Target, O-acetylhomoserine aminocarboxypropyltransferase (bacterial; possibly one domain of it): MPKGQGAILTFGLKGGVEAGKKLIHSVELFSHLANVGDSKSLIIHPASTTHQQLTEEDQLAAGVTPGMIRLSIGTEAIEDILEDLGQAIGKSQE
Starting binder, a 94-residue minibinder: PNEREERIMRRFLKKLDRLARKFKGSRRLRRIPRSIAYIVEAVEEPIEGFRVAAIFVKAIVRNLDFSEEEEEALEEFLEEIEELEEELEEELEQ

Predicted complex (target, then binder):
Amino acid sequence: MPKGQGAILTFGLKGGVEAGKKLIHSVELFSHLANVGDSKSLIIHPASTTHQQLTEEDQLAAGVTPGMIRLSIGTEAIEDILEDLGQAIGKSQE
Amino acid sequence: PNEREERIMRRFLKKLDRLARKFKGSRRLRRIPRSIAYIVEAVEEPIEGFRVAAIFVKAIVRNLDFSEEEEEALEEFLEEIEELEEELEEELEQ
């Protein structure tokens, strides 16, 4: 049960690795760093970060798709989180 | 894309447009449907997109002050999303 942490979400972004990279580089509110017990929203694109060294085939075997995004929602104002995610997703699809 | 998923997506976008029209007079709330649309349209699997949207709508309802009328519209929209998600789940079990 989350206490002081928001939902942890995973979804596949259209546009593969490049869209995922663009998404995480376009967010302004989200942190790319994991923080223990903190209030910050986090966003990670495993294929271009934690799993960057693996081939696409090995990434898939590990359960990492090219567009996979993992995020957790912190305690920031929810409308700001949503707006930041929406604008970054919009840029990722240009 | 199969015909049923396309119909479900069209129904989702129609409901989102209705919500947007109800909120167009609210500077804060009118941004919500736009951001949700960006998210859902950019996610590879519609069911994942609907799930993400539902989580954000639940968080919004719990964390923001709304008029009774606005809150009812958001909760109705949430129920509609969950119905569409359930329809997609039933199709995928085929």

Everything below, structures and binding outcomes alike, was computed from models of the two proteins together; none of it was measured.

Trial 1 made the changes E41D/E48Y/F56K. The modelled interface deteriorated sharply, and the starting design remained the working design. F56, on binder helix 3, had sat among the target's I73, I78, I81, L82 and L85, while the side chain of E48 hydrogen-bonded to the backbone of target G12. E41 had used its own backbone to reach target K14. The variant had no reliable predicted placement, so its new contacts are unknown. A charged lysine among greasy target side chains is a likely problem, though the three changes were not separated.

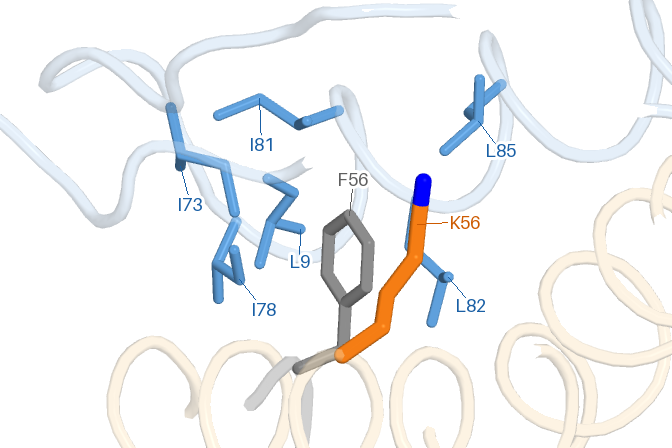
F56K laid onto the starting design's pose, with the old side chain gray, the new one orange and target residues L9, I73, I78, I81, L82 and L85 blue. Throughout, dashed lines are the polar contacts of just the one model drawn; the description keeps to bonds found in a majority of the models.

Trial 2 made the changes Y38N/I39G/E41D. Predicted binding was much weaker, so none was kept. On binder helix 2, Y38 had rested against target G86, and I39 had filled a spot beside target L85 and I89. The model again gave no dependable placement. Glycine has no side chain to cover L85 and I89, which probably hurt, but Y38N and E41D may have contributed.

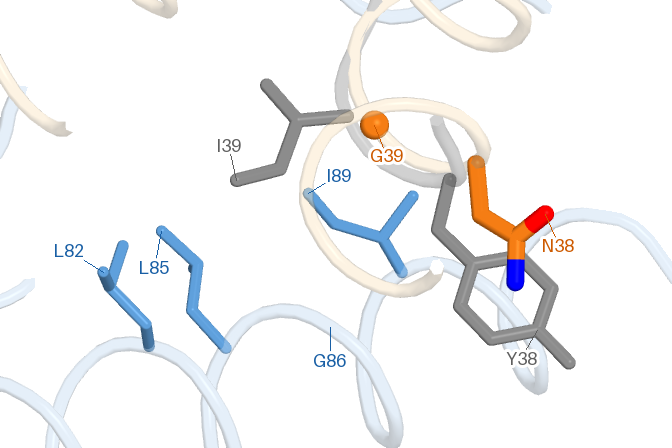
Y38N and I39G, with target residues L82, L85, G86 and I89.

Trial 3 made the changes Y38R/E41N/L64G. Predicted binding was essentially unchanged, and the working design stayed as it was. R38 still lay against target G86, and N41 kept the backbone hydrogen bond to target K14. G64 lost L64's contacts with target I78 and E79, but binder R28 gained a salt bridge with E79 and binder I60 touched target L82. Those gains may have offset the loss.

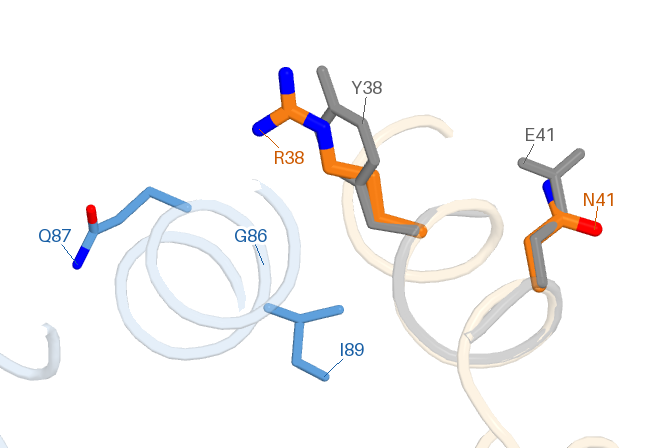
Y38R and E41N, with target residues G86, Q87 and I89.

Trial 4 made the changes R34M/I39V. The modelled interaction got weaker, and the working design was retained. Position 34 touched nothing on the target before or after. V39 still met target L85 and I89, while binder E44 lost its packing against target G12. Valine is smaller than isoleucine and may have filled the spot less well, but the contacts alone do not prove it.

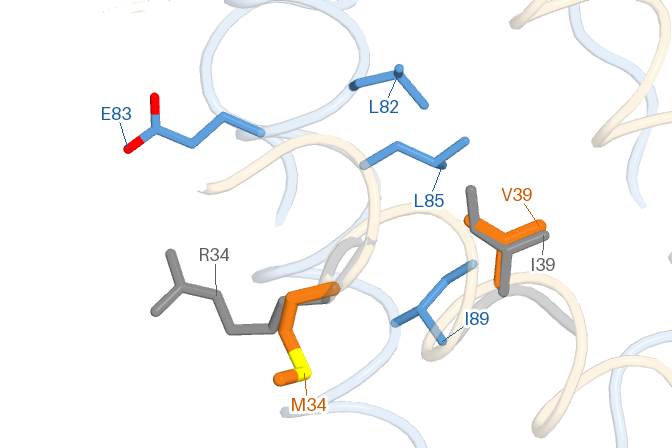
R34M and I39V, with target residues L82, E83, L85 and I89.

Trial 5 made the changes E44Q/F56Y. This was far inferior by the score, and neither change was carried forward. E44, in the loop after binder helix 2, had paired backbone to backbone with target G12 and lain against G12 and K14. F56 was in its greasy pocket on the target. No trustworthy placement emerged for the variant. Tyrosine keeps the aromatic ring but adds a polar hydroxyl, which may suit that pocket poorly; E44Q could also have mattered.

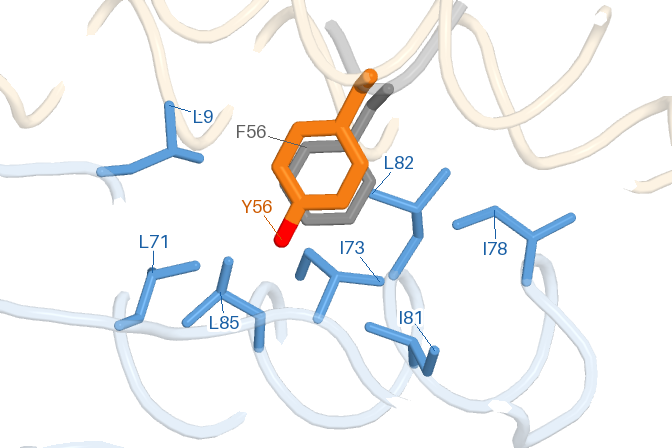
F56Y, with target residues L9, L71, I73, I78, I81, L82 and L85.

Trial 6 made the changes R34H/A42L. There was a large predicted loss, and the working design did not change. L42 kept A42's backbone pairing with target K14 and its contact with Q93, and even added I89. Elsewhere, binder R31 lost its packing and salt bridge with target E83, and binder S35 lost target L82, although R28 gained a salt bridge with target E79. Losing the opposite-charge pairing with E83 was a likely cost; which change caused it is unclear.

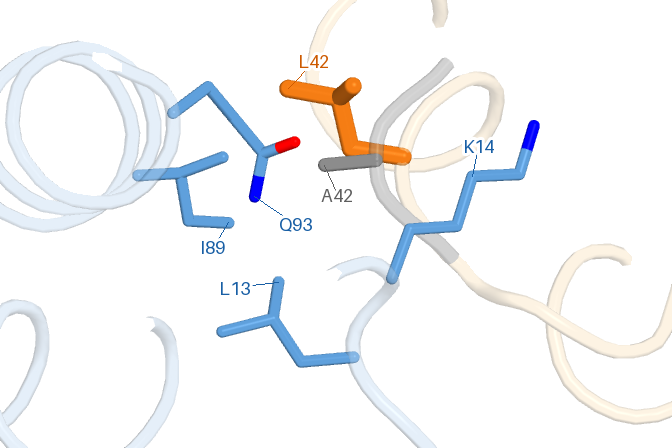
A42L, with target residues L13, K14, I89 and Q93.

Trial 7 made the changes I36Y/F56I. The modelled interface became much worse, and both changes were dropped. I36 had only grazed target L82, and Y36 made no lasting contact. I56 left all five of F56's target partners and met L9 and L71 instead. Binder I60 gained target L82, but A59 lost I78. Isoleucine lacks the broad aromatic ring of phenylalanine, which may explain the lost coverage.

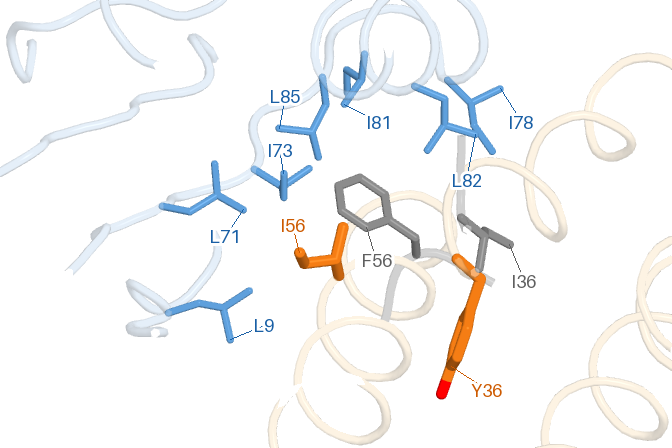
I36Y and F56I, with target residues L9, L71, I73, I78, I81, L82 and L85.

Trial 8 made the changes I36V/I39E. Predicted binding fell steeply, leaving the working design in place. I39 had been lying against target L85 and I89, with I36 at the edge of L82. The variant could not be placed with confidence. A negative charge facing two greasy target residues is a plausible reason, though I36V was changed alongside it.

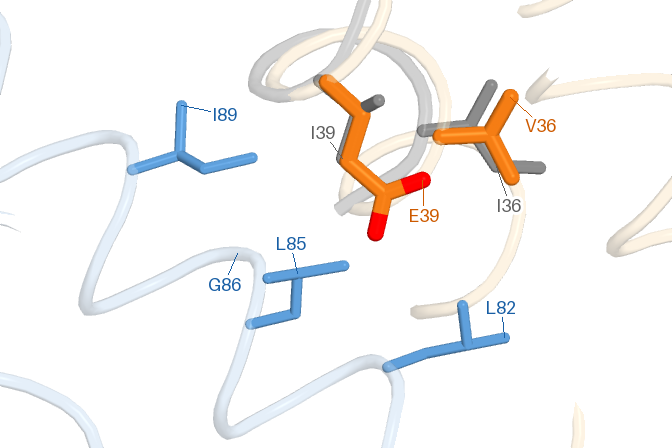
I36V and I39E, with target residues L82, L85, G86 and I89.

Trial 9 made the changes I39W/V43L. By the score this was far inferior, and it was not adopted. V43, in the loop after helix 2, had touched target F11, and I39 was still the residue covering L85 and I89. Again the predicted placement was unreliable. Tryptophan is much larger than isoleucine and may not have fitted there, but V43L was not tested apart from it.

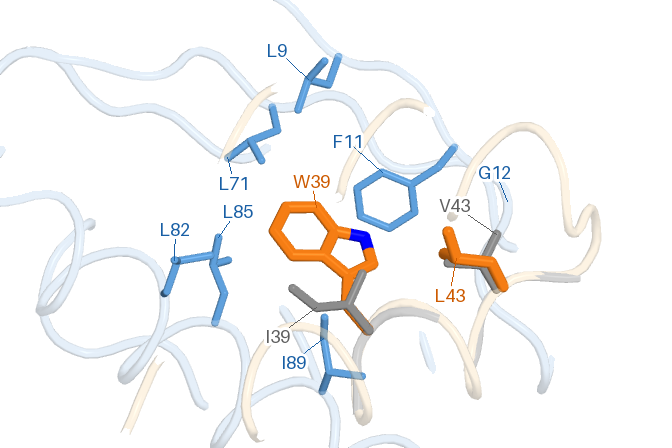
I39W and V43L, with target residues L9, F11, G12, L71, L82, L85 and I89.

Trial 10 made the changes V43I/A59R/E93A. The modelled interface improved, and all three changes entered the working design. I43 kept the contact with target F11. R59 still touched target I78, and its side chain added a hydrogen bond to the backbone of G74. R28 gained a salt bridge with target E79, while R31 lost its packing on E83 and S35 lost L82. Position 93 touched nothing. The added polar contacts may have helped, but no single change can take the credit.

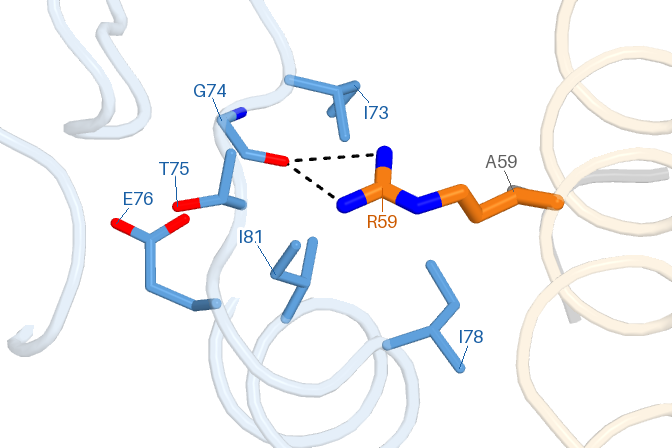
A59R, with target residues I73, G74, T75, E76, I78 and I81.

Trial 11 made the changes A42Y/I43Y. Predicted binding was much weaker, and the working design from trial 10 stood. A42 had paired backbone to backbone with target K14 and touched Q93; I43 had lain against F11. The variant had no settled placement. Two large side chains next to each other may have crowded this stretch, but the model does not show which one mattered.

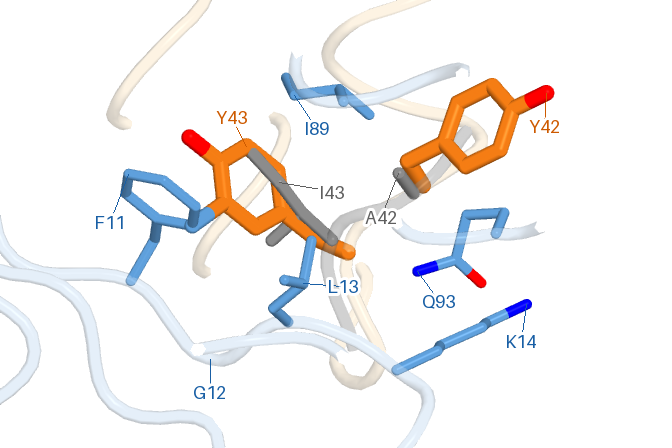
A42Y and I43Y, with target residues F11, G12, L13, K14, I89 and Q93.

Trial 12 made the changes R28K/A42N. The score barely moved, and neither change was kept. K28 lost the packing and salt bridge that R28 had made with target E79. N42 held the backbone pairing with K14 and the contact with Q93, and added I89, which binder Y38 also reached. The new contacts near I89 may have balanced the loss at E79.

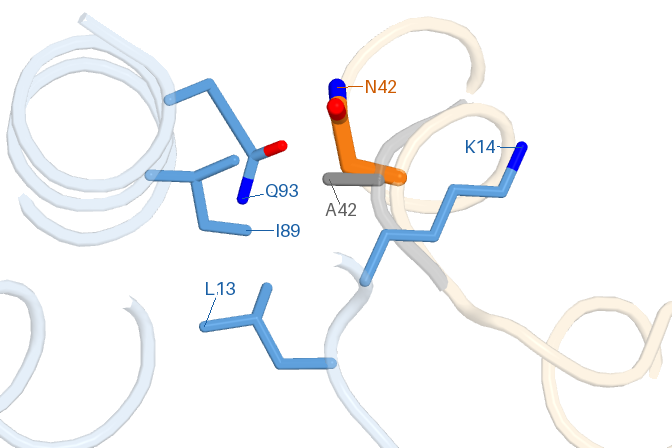
A42N, with target residues L13, K14, I89 and Q93.

Trial 13 made the changes I32Y/Y38M. The modelled interaction weakened, so the working design was unchanged. Y32 kept I32's contact with target L82 and added E79. M38 kept G86 but lost G90. Binder F56 gained target I81 and I60 gained L82, so the contacts do not explain the poorer result.

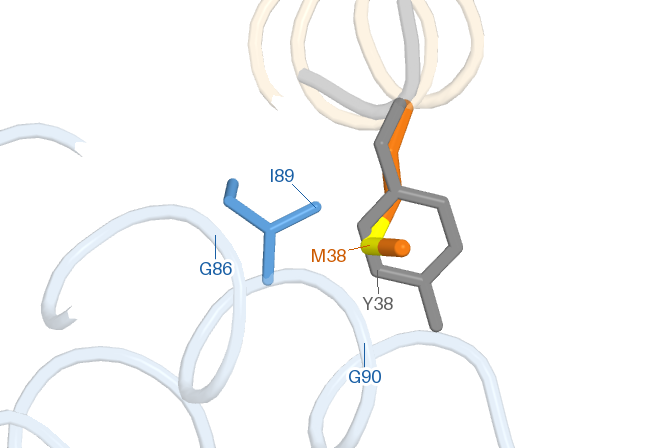
Y38M, with target residues G86, I89 and G90.

Trial 14 made the changes E41Y/I43E. There was a large predicted loss, and both changes were discarded. E41 had held target K14 through its backbone, and I43 had covered F11. No confident placement was found. A charged glutamate against the aromatic F11 is a reasonable suspect, but this trial did not isolate it.

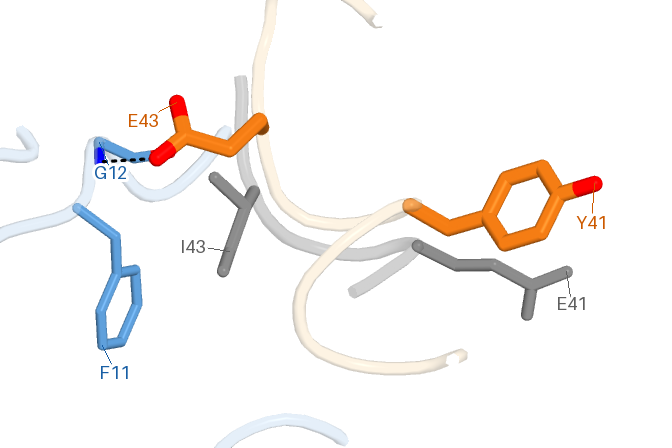
E41Y and I43E, with target residues F11 and G12.

Trial 15 made the changes S35Q/E41Y. Predicted binding was about level, and the working design was left alone. Q35 rested more firmly than S35 on target L82 and formed a hydrogen bond to E83. Y41 kept the backbone hydrogen bond to K14, and I60 gained L82. Here E41Y came without a large loss, which shifts suspicion for trial 14 towards I43E.

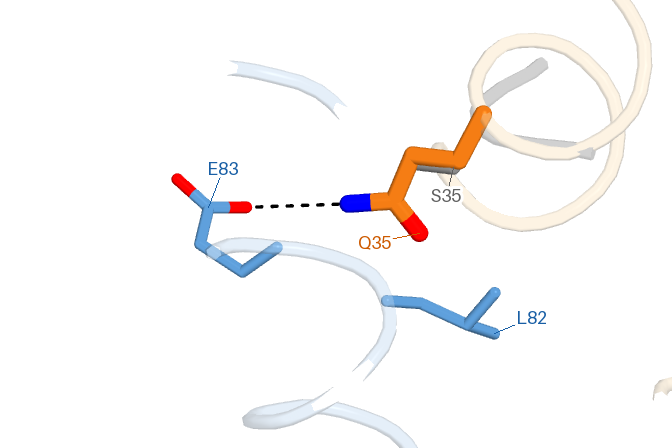
S35Q, with target residues L82 and E83.

Trial 16 made the changes A37R/I60L. The modelled interface improved, and both changes were carried forward. Position 37 touched nothing on the target before or after. L60 kept I60's contact with target I78 and added E79. R31 regained packing on E83, S35 regained L82, and F56 gained I81, while Y38 lost G90. The better coverage may account for the gain, though A37R was not tested alone.

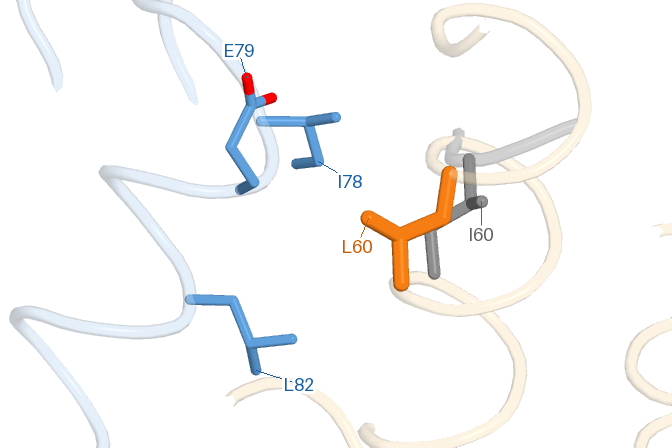
I60L, with target residues I78, E79 and L82.

Trial 17 made the changes R4L/I55F. Predicted binding was stronger, and both changes joined the working design. Position 4 had no target contact in either version. I55 had touched only L9 on the target; F55 reached A7, L9 and I73, while neighboring F56 gave up I73. The larger aromatic side chain probably covered more of the greasy strand surface, although R4L came with it.

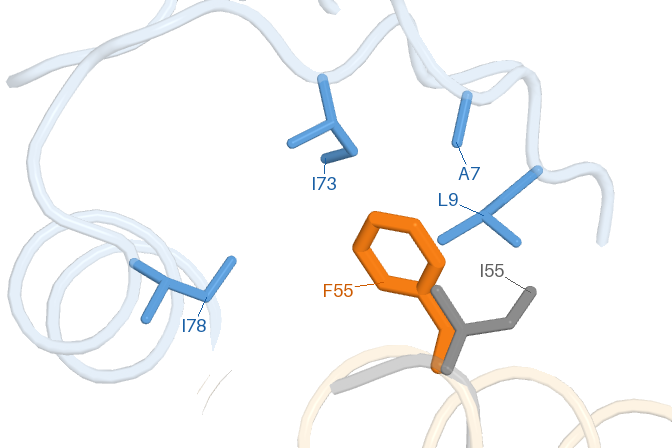
I55F, with target residues A7, L9, I73 and I78.

The design from trial 17 was the best overall, and far superior to the start by the score. It carries R4L, A37R, V43I, I55F, A59R, I60L and E93A. Its final model keeps R59 against target I78, but the hydrogen bond to G74 seen in trial 10 is no longer among its confident contacts.

Final binder: PNELEERIMRRFLKKLDRLARKFKGSRRLRRIPRSIRYIVEAIEEPIEGFRVAAFFVKRLVRNLDFSEEEEEALEEFLEEIEELEEELEEELAQ

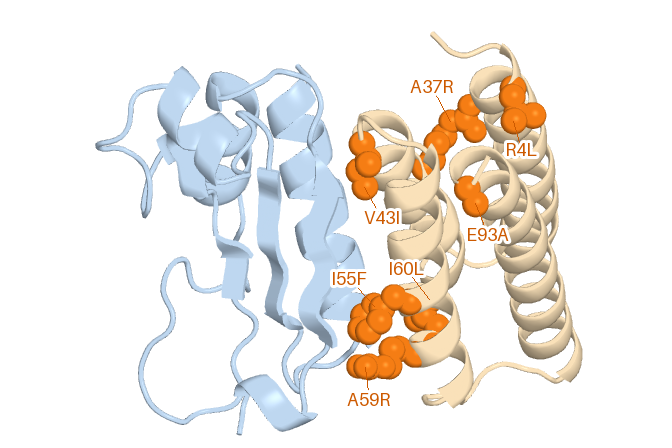
The whole final complex, with the target pale blue, the binder pale orange and the side chains that differ from the start shown as orange spheres.

The predictions favor a binder that covers the greasy face of the target's helix, I78, I81, L82, L85 and I89, and continues onto the strand residues A7, L9, F11 and I73. Binder position 56 is best left as phenylalanine: lysine, tyrosine and isoleucine all came with large losses, though always beside other changes. Position 39 favors isoleucine. Glycine, glutamate and tryptophan accompanied large losses and valine a smaller one, again never alone. Phenylalanine at 55 and leucine at 60 belonged to improved combinations.

At position 43, a modest greasy side chain facing F11 looks best. Isoleucine was in a winning set, while leucine, tyrosine and glutamate were in losing ones. Position 42 needs to preserve its backbone pairing with K14; alanine is the safe choice, asparagine was tolerated, and leucine and tyrosine appeared in poor combinations. Position 41 also meets K14 through its backbone, and asparagine and tyrosine were each tolerated in at least one trial, so its side chain seems less critical.

Near the target's acidic E79 and E83, positive side chains are sensible, especially R31 opposite E83. R28's pairing with E79 looks helpful but dispensable. E44 and E48, which both engage G12, are prudent to keep, since each was changed only in a trial with a large loss. Above all, the predictions advise against putting charge into the greasy pocket or trading its well-fitted side chains for ones of very different size.